# Mutating an antibody Fv against a MORN repeat protein

The starting design is an antibody Fv that sits across the strands and loops of its target, a MORN repeat variant from Pseudomonadota. All structures and changes in binding described here come from computation, not from experiment.

Target sequence: MQGKTRYANGQPVFRQEDELLTYYFKTGLKKAQGRSVAGVMQGEWLFWRETGELWQIGHFRDGVKHGDWLRLARDGSVEKRETFAEGKAVRGAAP

Starting design: VH: QVQLVQSGAEVKKPGASVKVSCKGSGYEESIDPVHWVRQAPGQRLEWIGEINPFFKIPRYNQKFKGRVTLTVDISASTAYMELSSLRSEDTAVYYCARITDGTYSIEIWGQGTLVTVSS VL: DVVMTQSPLSLPVTPGEPASISCRSSQSLLNSTGDSDLNWYLQKPGQSPQLLIYGASYRASGVPDRFSGSGSGTDFTLKISRVEAEDVGVYYCMQDLTRPLTFGQGTKVEIK

Co-folded model of the target and the binder:
Amino acid sequence: MQGKTRYANGQPVFRQEDELLTYYFKTGLKKAQGRSVAGVMQGEWLFWRETGELWQIGHFRDGVKHGDWLRLARDGSVEKRETFAEGKAVRGAAP
Amino acid sequence: QVQLVQSGAEVKKPGASVKVSCKGSGYEESIDPVHWVRQAPGQRLEWIGEINPFFKIPRYNQKFKGRVTLTVDISASTAYMELSSLRSEDTAVYYCARITDGTYSIEIWGQGTLVTVSS
Amino acid sequence: DVVMTQSPLSLPVTPGEPASISCRSSQSLLNSTGDSDLNWYLQKPGQSPQLLIYGASYRASGVPDRFSGSGSGTDFTLKISRVEAEDVGVYYCMQDLTRPLTFGQGTKVEIK
Repeated sequence: MQGKTRYANGQPVFRQEDELLTYYFKTGLKKAQGRSVAGVMQGEWLFWRETGELWQIGHFRDGVKHGDWLRLARDGSVEKRETFAEGKAVRGAAP
Repeated sequence: QVQLVQSGAEVKKPGASVKVSCKGSGYEESIDPVHWVRQAPGQRLEWIGEINPFFKIPRYNQKFKGRVTLTVDISASTAYMELSSLRSEDTAVYYCARITDGTYSIEIWGQGTLVTVSS
Repeated sequence: DVVMTQSPLSLPVTPGEPASISCRSSQSLLNSTGDSDLNWYLQKPGQSPQLLIYGASYRASGVPDRFSGSGSGTDFTLKISRVEAEDVGVYYCMQDLTRPLTFGQGTKVEIK
């Protein structure tokens, strides 16, 4: 049952403002943010850890993973870099 | 790496419903689907559908449209598959499965849940 | 739906000898980057399926190097260079290019 717009403490789970869609943790900190057009994710999306630091930067095209995806360590250094096409990692890319 | 632990075997009568659980980890941090697959005795594996645990968007095999519902409870780290209007031909082992970062292919499987539908 | 066809459906083997399983798809499995979205699984008796090969030719972690996959597009092959007793079970190919995901009929490998 995952249709709720608010946590039990009243904080929003997400907000849509024009094409900008933002998800939140229970704390009110941003969890993820990017463009969503008619419910379909497009372009660059940012993901955060619950502690506030950036966790991933990635892209969607027509709702599936596309383009470059970076996973970041808590200190901001790049832990992993992958490129996607149609939701699948491009094989042979450096880890 | 990730373990998927499914609920126990079920015996059901035709027309009933069954809900199989799949407890895992990291669903709150996953933007990749959880898959459901079944295997009737002596038959090939058959894909039922998938659900993205982060966005909670399911996609179903058209064969099961209207009878299957996939959900995820993030706080319980558990995915669910509910199949309604059961028939004897729904007797099968039901698996949940996930991809890994290394392969981006279905690699981690639950132990399977036998659902027996008989009068 | 993409139909996956395996051959042979039953494969009795002698330990120590090679084995080969064919899989054909009704449509090309090439994705937009030129890779083929074809996977191989082994289901040992009483167990869940185990991923052996993904992307037609890449071995999953922990899979012995006696297993190899080849092929592209519509025709694929799994080879076992030296069959061991623990390799018995049913082998399935599966395509994950398009939904629904579809599996082959299976090839039962057993010691003769």

Numbering is sequential along each chain and follows no antibody scheme. Binder residues are marked VH or VL, and unmarked residues belong to the target.

VH Ile31, VH Phe54 and VH Phe55 cover a largely hydrophobic patch that includes Tyr23, Met41, Trp45, Phe47 and Trp69, while VH Asp32 forms a salt bridge with Lys65. VH Tyr104 lies against Phe84 and Ala89 and hydrogen bonds to Glu82. On the light chain, VL Asp96 pairs with Lys88, VL Thr33 touches Val90, and VL Tyr54 and VL Tyr58 rest against Arg91.

Each mutant is made from, and compared with, the best design so far, called the working design.

## VH Tyr104Phe + VL Tyr58Phe

Q: What happens when both tyrosines lose their hydroxyl groups?

A: Predicted affinity falls, and neither mutation is kept. In CDR-H3, phenylalanine cannot make the hydrogen bond from VH Tyr104 to Glu82, which may be the cost. However, the mutant cannot be placed reliably, and the CDR-L2 change beside Arg91 could also contribute.

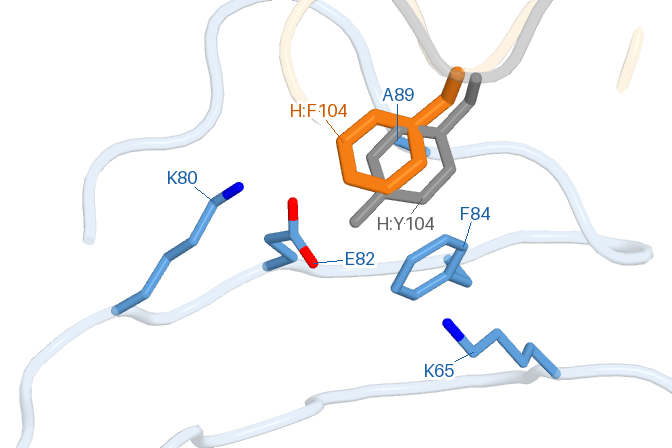
VH Tyr104Phe, with the old side chain in gray, the new one in orange, and target residues including Glu82, Phe84 and Ala89 in blue. Dashes in these pictures mark polar contacts in a single prediction; the discussion ignores those that don't recur across predictions.

## VL Ser32Lys

Q: How does a long, positive side chain fare at this CDR-L1 position?

A: It lowers predicted affinity, so serine stays. The serine only grazes Ala85 and Glu86. Lysine might seem a natural partner for that glutamate, but the modelled complex is too uncertain to show what it does.

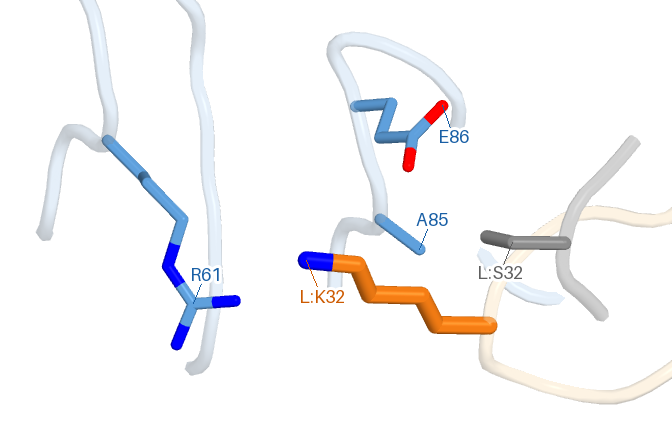
VL Ser32Lys beside target Arg61, Ala85 and Glu86.

## VH Asp32Leu

Q: Can leucine stand in for this CDR-H1 aspartate?

A: Predicted affinity drops, and the mutant is set aside. Leucine has no charge with which to continue the salt bridge to Lys65. That loss is the likely cause, although there is no dependable structure of the mutant to confirm it.

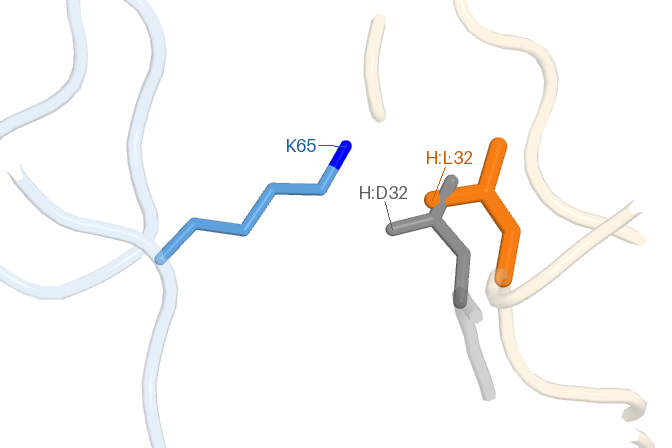
VH Asp32Leu with target Lys65.

## VL Ser36Asn

Q: What does a somewhat larger polar residue do here in CDR-L1?

A: Predicted affinity stays about level, and the working design keeps serine. Neither side chain makes lasting contact with the target, which probably explains the indifference.

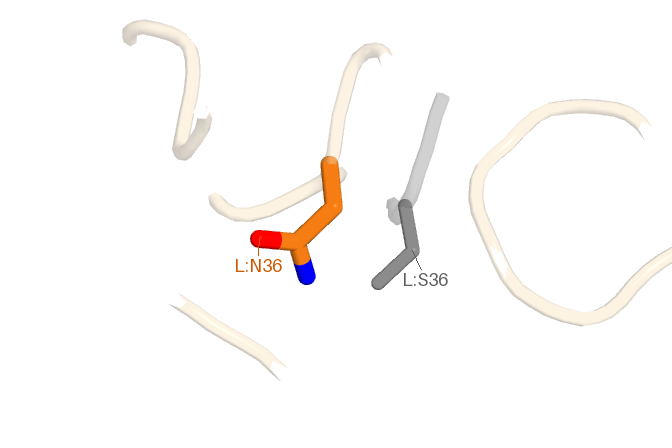
VL Ser36Asn, with no target residue near enough to be drawn.

## VL Ser32Asn + VL Tyr54Phe

Q: What comes of adding an amide in CDR-L1 while removing a framework hydroxyl?

A: The pair brings a fall in predicted affinity and is dropped. Beforehand, VL Ser32 brushes Ala85 and Glu86, and VL Tyr54 leans on Arg91. How the mutant sits is unclear, so the contacts cannot assign the loss to either mutation.

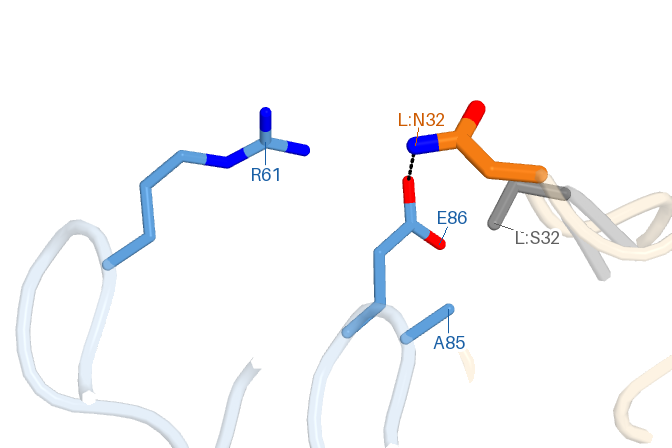
VL Ser32Asn near target Arg61, Ala85 and Glu86.

## VH Asp101Trp

Q: How does CDR-H3 respond when a small acid becomes a bulky aromatic?

A: Predicted affinity goes down, leaving the working design unchanged. The aspartate only just reaches Lys80 and Glu82, and the tryptophan mutant has no trustworthy placement. A large neutral ring plausibly suits this charged surface poorly.

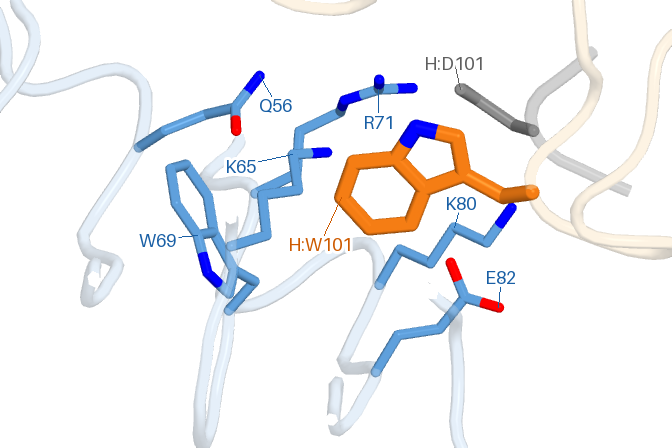
VH Asp101Trp among target residues including Trp69, Arg71, Lys80 and Glu82.

## VH Asp101Glu + VL Asp37Asn

Q: What if that acid is lengthened and a CDR-L1 acid becomes an amide?

A: Predicted affinity rises sharply, and both mutations enter the working design. VH Glu101 forms salt bridges with Arg71 and Lys80, probably because its extra methylene brings the charge within reach. Where VL Asp37 only skimmed Lys88 and Arg91, VL Asn37 hydrogen bonds to the backbone of Glu86 and lies against Lys88.

Nearby, VL Asn31 and VL Leu97 settle against Glu86, and VH Tyr104 gains packing with Lys88 as VL Asp96 loses it. Since the mutations arrive together, their shares of the gain are unknown.

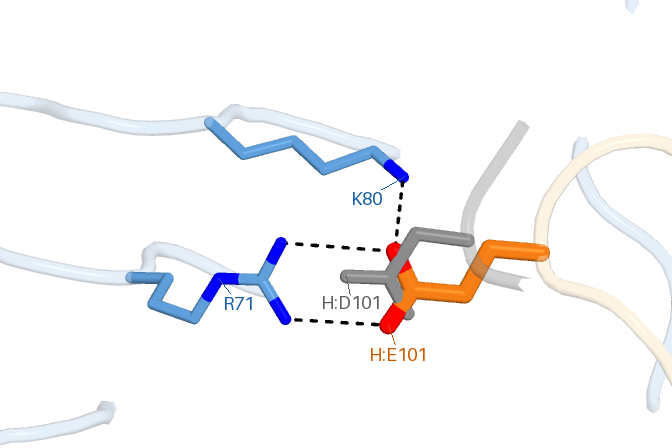
VH Asp101Glu with target Arg71 and Lys80.

## VH Phe54Ile

Q: Does it matter if this CDR-H2 ring gives way to isoleucine?

A: There is little change in predicted affinity, and the mutation is not adopted. Phenylalanine touches Lys31, Ala32, Phe47 and Trp55, whereas isoleucine retains only Trp55. A new contact between VH Ile31 and Gln56 may offset some of the loss.

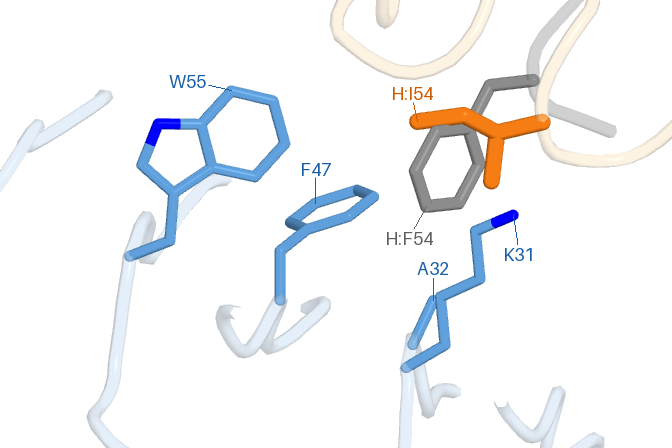
VH Phe54Ile beside target Lys31, Ala32, Phe47 and Trp55.

## VH Phe54Leu

Q: And what about leucine at the same position?

A: Leucine raises predicted affinity and is carried forward. It stays against Lys31 and Phe47 while giving up Ala32 and Trp55. Branching farther from the backbone than isoleucine may let it fit this spot better, but the contacts alone do not explain its advantage over phenylalanine.

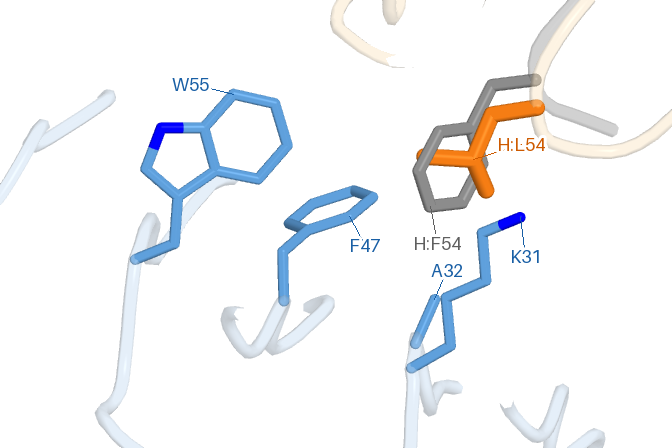
VH Phe54Leu beside target Lys31, Ala32, Phe47 and Trp55.

## VL Tyr54Arg

Q: What is the effect of arginine at this framework position?

A: Predicted affinity falls, so tyrosine remains. In the working design, the tyrosine hydrogen bonds to Arg91. The mutant loses that bond and puts a positive charge near Arg91, a neighborhood likely to be unwelcoming to another arginine.

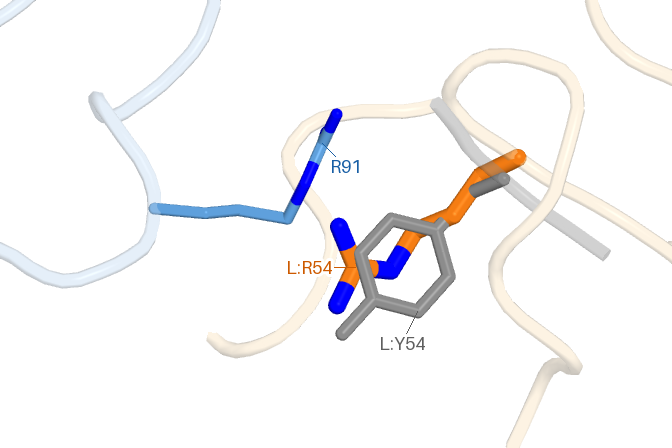
VL Tyr54Arg with target Arg91.

## VH Asp32Asn

Q: What happens if this CDR-H1 residue keeps its shape but loses its charge?

A: The result is a drop in predicted affinity, and aspartate is retained. The salt bridge to Lys65 becomes a hydrogen bond. VH Ile31 also loses touch with Trp55, and VL Tyr54 no longer bonds to Arg91. Together with the leucine mutant, this suggests that the charge itself matters.

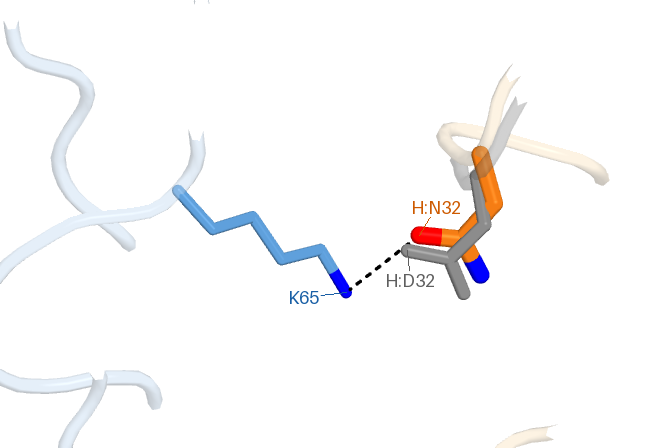
VH Asp32Asn with target Lys65.

## VH Phe55Met

Q: How does flexible methionine compare with this CDR-H2 phenylalanine?

A: Predicted affinity rises, and methionine joins the working design. It preserves the backbone hydrogen bond to Tyr23 and the packing against Tyr23, Met41 and Phe47, while trading Trp45 and Phe60 for Ala32. VH Ile57 also comes to rest on Met41. A pliable side chain may follow this hydrophobic surface better than a rigid ring.

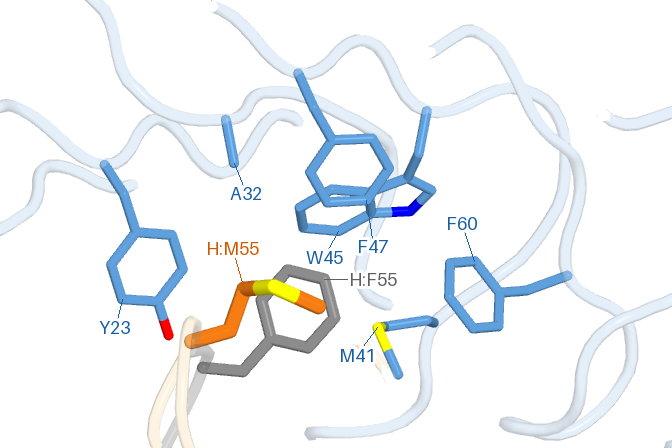
VH Phe55Met among target Tyr23, Ala32, Met41, Trp45, Phe47 and Phe60.

## VL Tyr54Arg, with VH Met55 in place

Q: How does the framework arginine fare in the updated working design?

A: Predicted affinity falls again, and the mutation is left out. Here tyrosine makes only glancing contact with Arg91, and arginine finds no stable partner. Elsewhere, VH Met55 gains Trp45 and VH Ile57 gains Tyr23, so the contacts offer no clear reason for the decline.

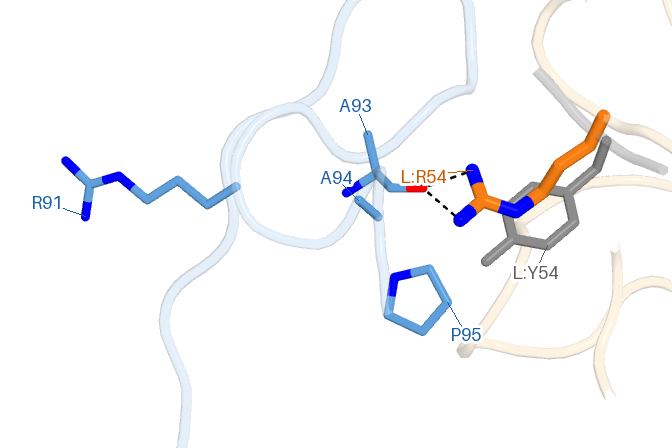
VL Tyr54Arg near target Arg91, Ala93, Ala94 and Pro95.

## VH Glu101Tyr

Q: What follows from swapping the CDR-H3 glutamate for tyrosine?

A: The swap lowers predicted affinity, so glutamate stays. The salt bridges to Arg71 and Lys80 vanish, and tyrosine holds on to nothing in their place. VH Tyr104 also loses its packing against Glu82, though VH Met55 picks up Trp45. As with tryptophan, a ring seems a poor substitute for an acid here.

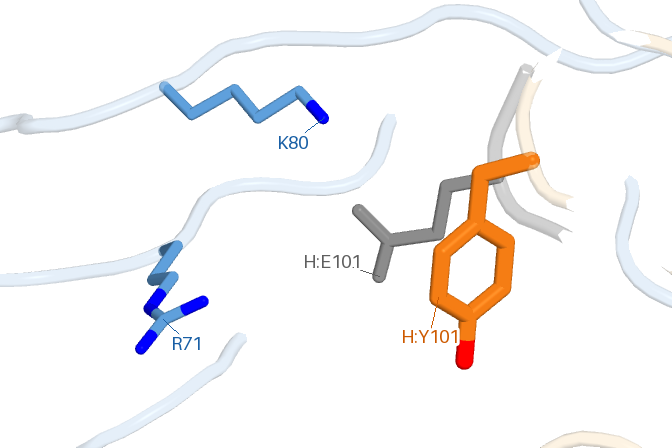
VH Glu101Tyr with target Arg71 and Lys80.

## VH Tyr104Gln

Q: Can glutamine, polar but not aromatic, do the job of this CDR-H3 tyrosine?

A: Predicted affinity falls steeply, and the mutant is discarded. Glutamine still meets Phe84 and Lys88 and keeps the backbone hydrogen bond to Lys88, but it loses Ala89 and both the hydrogen bond and the packing with Glu82. VH Met55 gains Trp45, while VH Glu101 now lies close to Glu82, where the negative charges may repel.

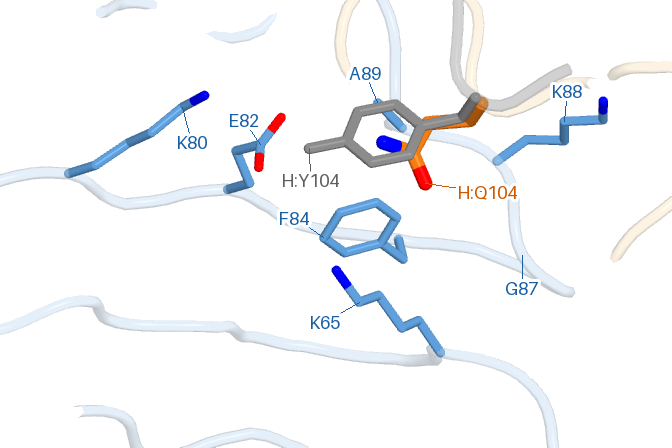
VH Tyr104Gln with target residues including Glu82, Phe84, Lys88 and Ala89.

## VH Ile31Leu + VH Met55Phe

Q: What if CDR-H1 takes a leucine while phenylalanine returns to CDR-H2?

A: Predicted affinity declines, and the working design stands. VH Leu31 keeps Phe47, Trp55 and Trp69 but lets go of Gln56 and Lys65. VH Phe55 recovers Trp45 and Phe60 in place of Ala32, and VH Ile57 leaves Met41. Phenylalanine has already ranked below methionine here, so the leucine's own effect is uncertain.

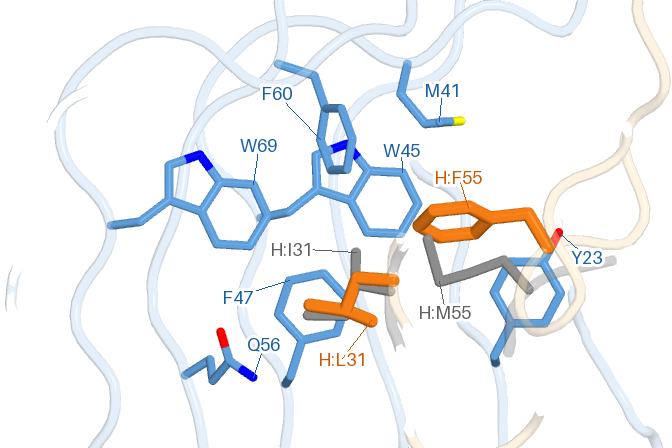
VH Ile31Leu + VH Met55Phe among target residues including Tyr23, Met41, Phe47, Gln56 and Trp69.

## VH Tyr104Asn

Q: How does a shorter amide perform in place of the CDR-H3 tyrosine?

A: It causes a large fall in predicted affinity, and tyrosine is kept. Like glutamine, asparagine holds Phe84 and Lys88 but loses Glu82 and Ala89, and VH Glu101 ends up near the like charge of Glu82. Tyrosine probably suits this site because its ring fills the space while carrying a hydroxyl out to Glu82.

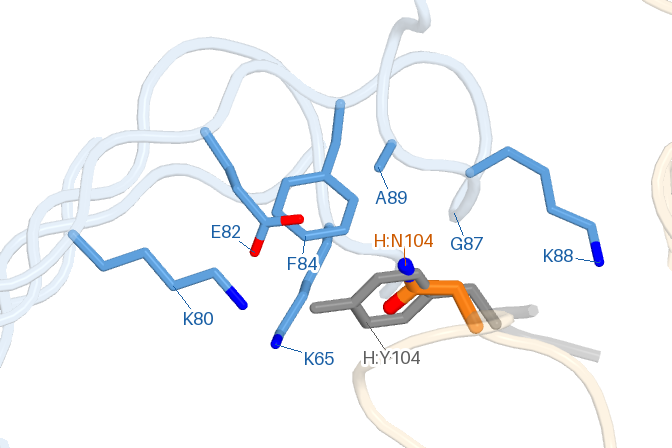
VH Tyr104Asn with target residues including Glu82, Phe84, Lys88 and Ala89.

## The final design

The best design overall carries VH Phe54Leu + VH Phe55Met + VH Asp101Glu + VL Asp37Asn. Its predicted affinity is far above that of the starting design, and its interface is modelled with moderate confidence.

Final design: VH: QVQLVQSGAEVKKPGASVKVSCKGSGYEESIDPVHWVRQAPGQRLEWIGEINPLMKIPRYNQKFKGRVTLTVDISASTAYMELSSLRSEDTAVYYCARITEGTYSIEIWGQGTLVTVSS VL: DVVMTQSPLSLPVTPGEPASISCRSSQSLLNSTGDSNLNWYLQKPGQSPQLLIYGASYRASGVPDRFSGSGSGTDFTLKISRVEAEDVGVYYCMQDLTRPLTFGQGTKVEIK

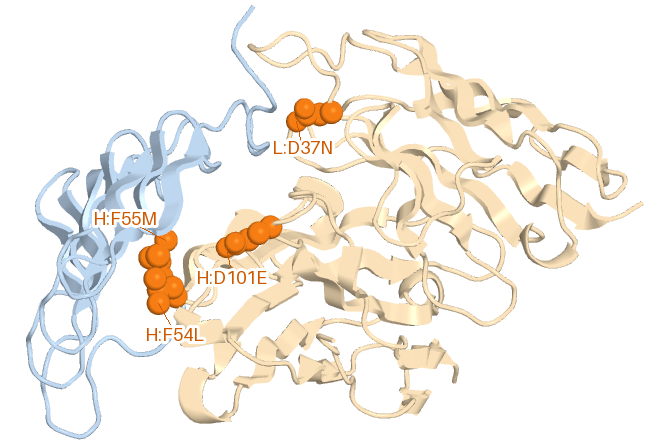
The whole final complex, with the target in pale blue, the binder in pale orange, and side chains that differ from the start as orange spheres.

## What this target wants from a binder

The predictions favor tyrosine at VH 104, bonded to Glu82 and nestled against Phe84, Lys88 and Ala89. They also favor acids facing the target's basic residues: VH Asp32 at Lys65, and VH Glu101 at Arg71 and Lys80. VL Asn37 fits beside Glu86 and Lys88, although it is never tested alone. VL Asp96 supplies a further salt bridge to Lys88 but is never varied.

On the hydrophobic patch around Phe47, the preferred side chains are leucine at VH 54 and methionine at VH 55, each ahead of phenylalanine, with VH Ile31 alongside. Shape appears to count for more than size there.

The changes to avoid, by these predictions, are amides at VH 104 above all, then neutral residues at VH 32, aromatic rings at VH 101, lysine at VL 32 and arginine at VL 54.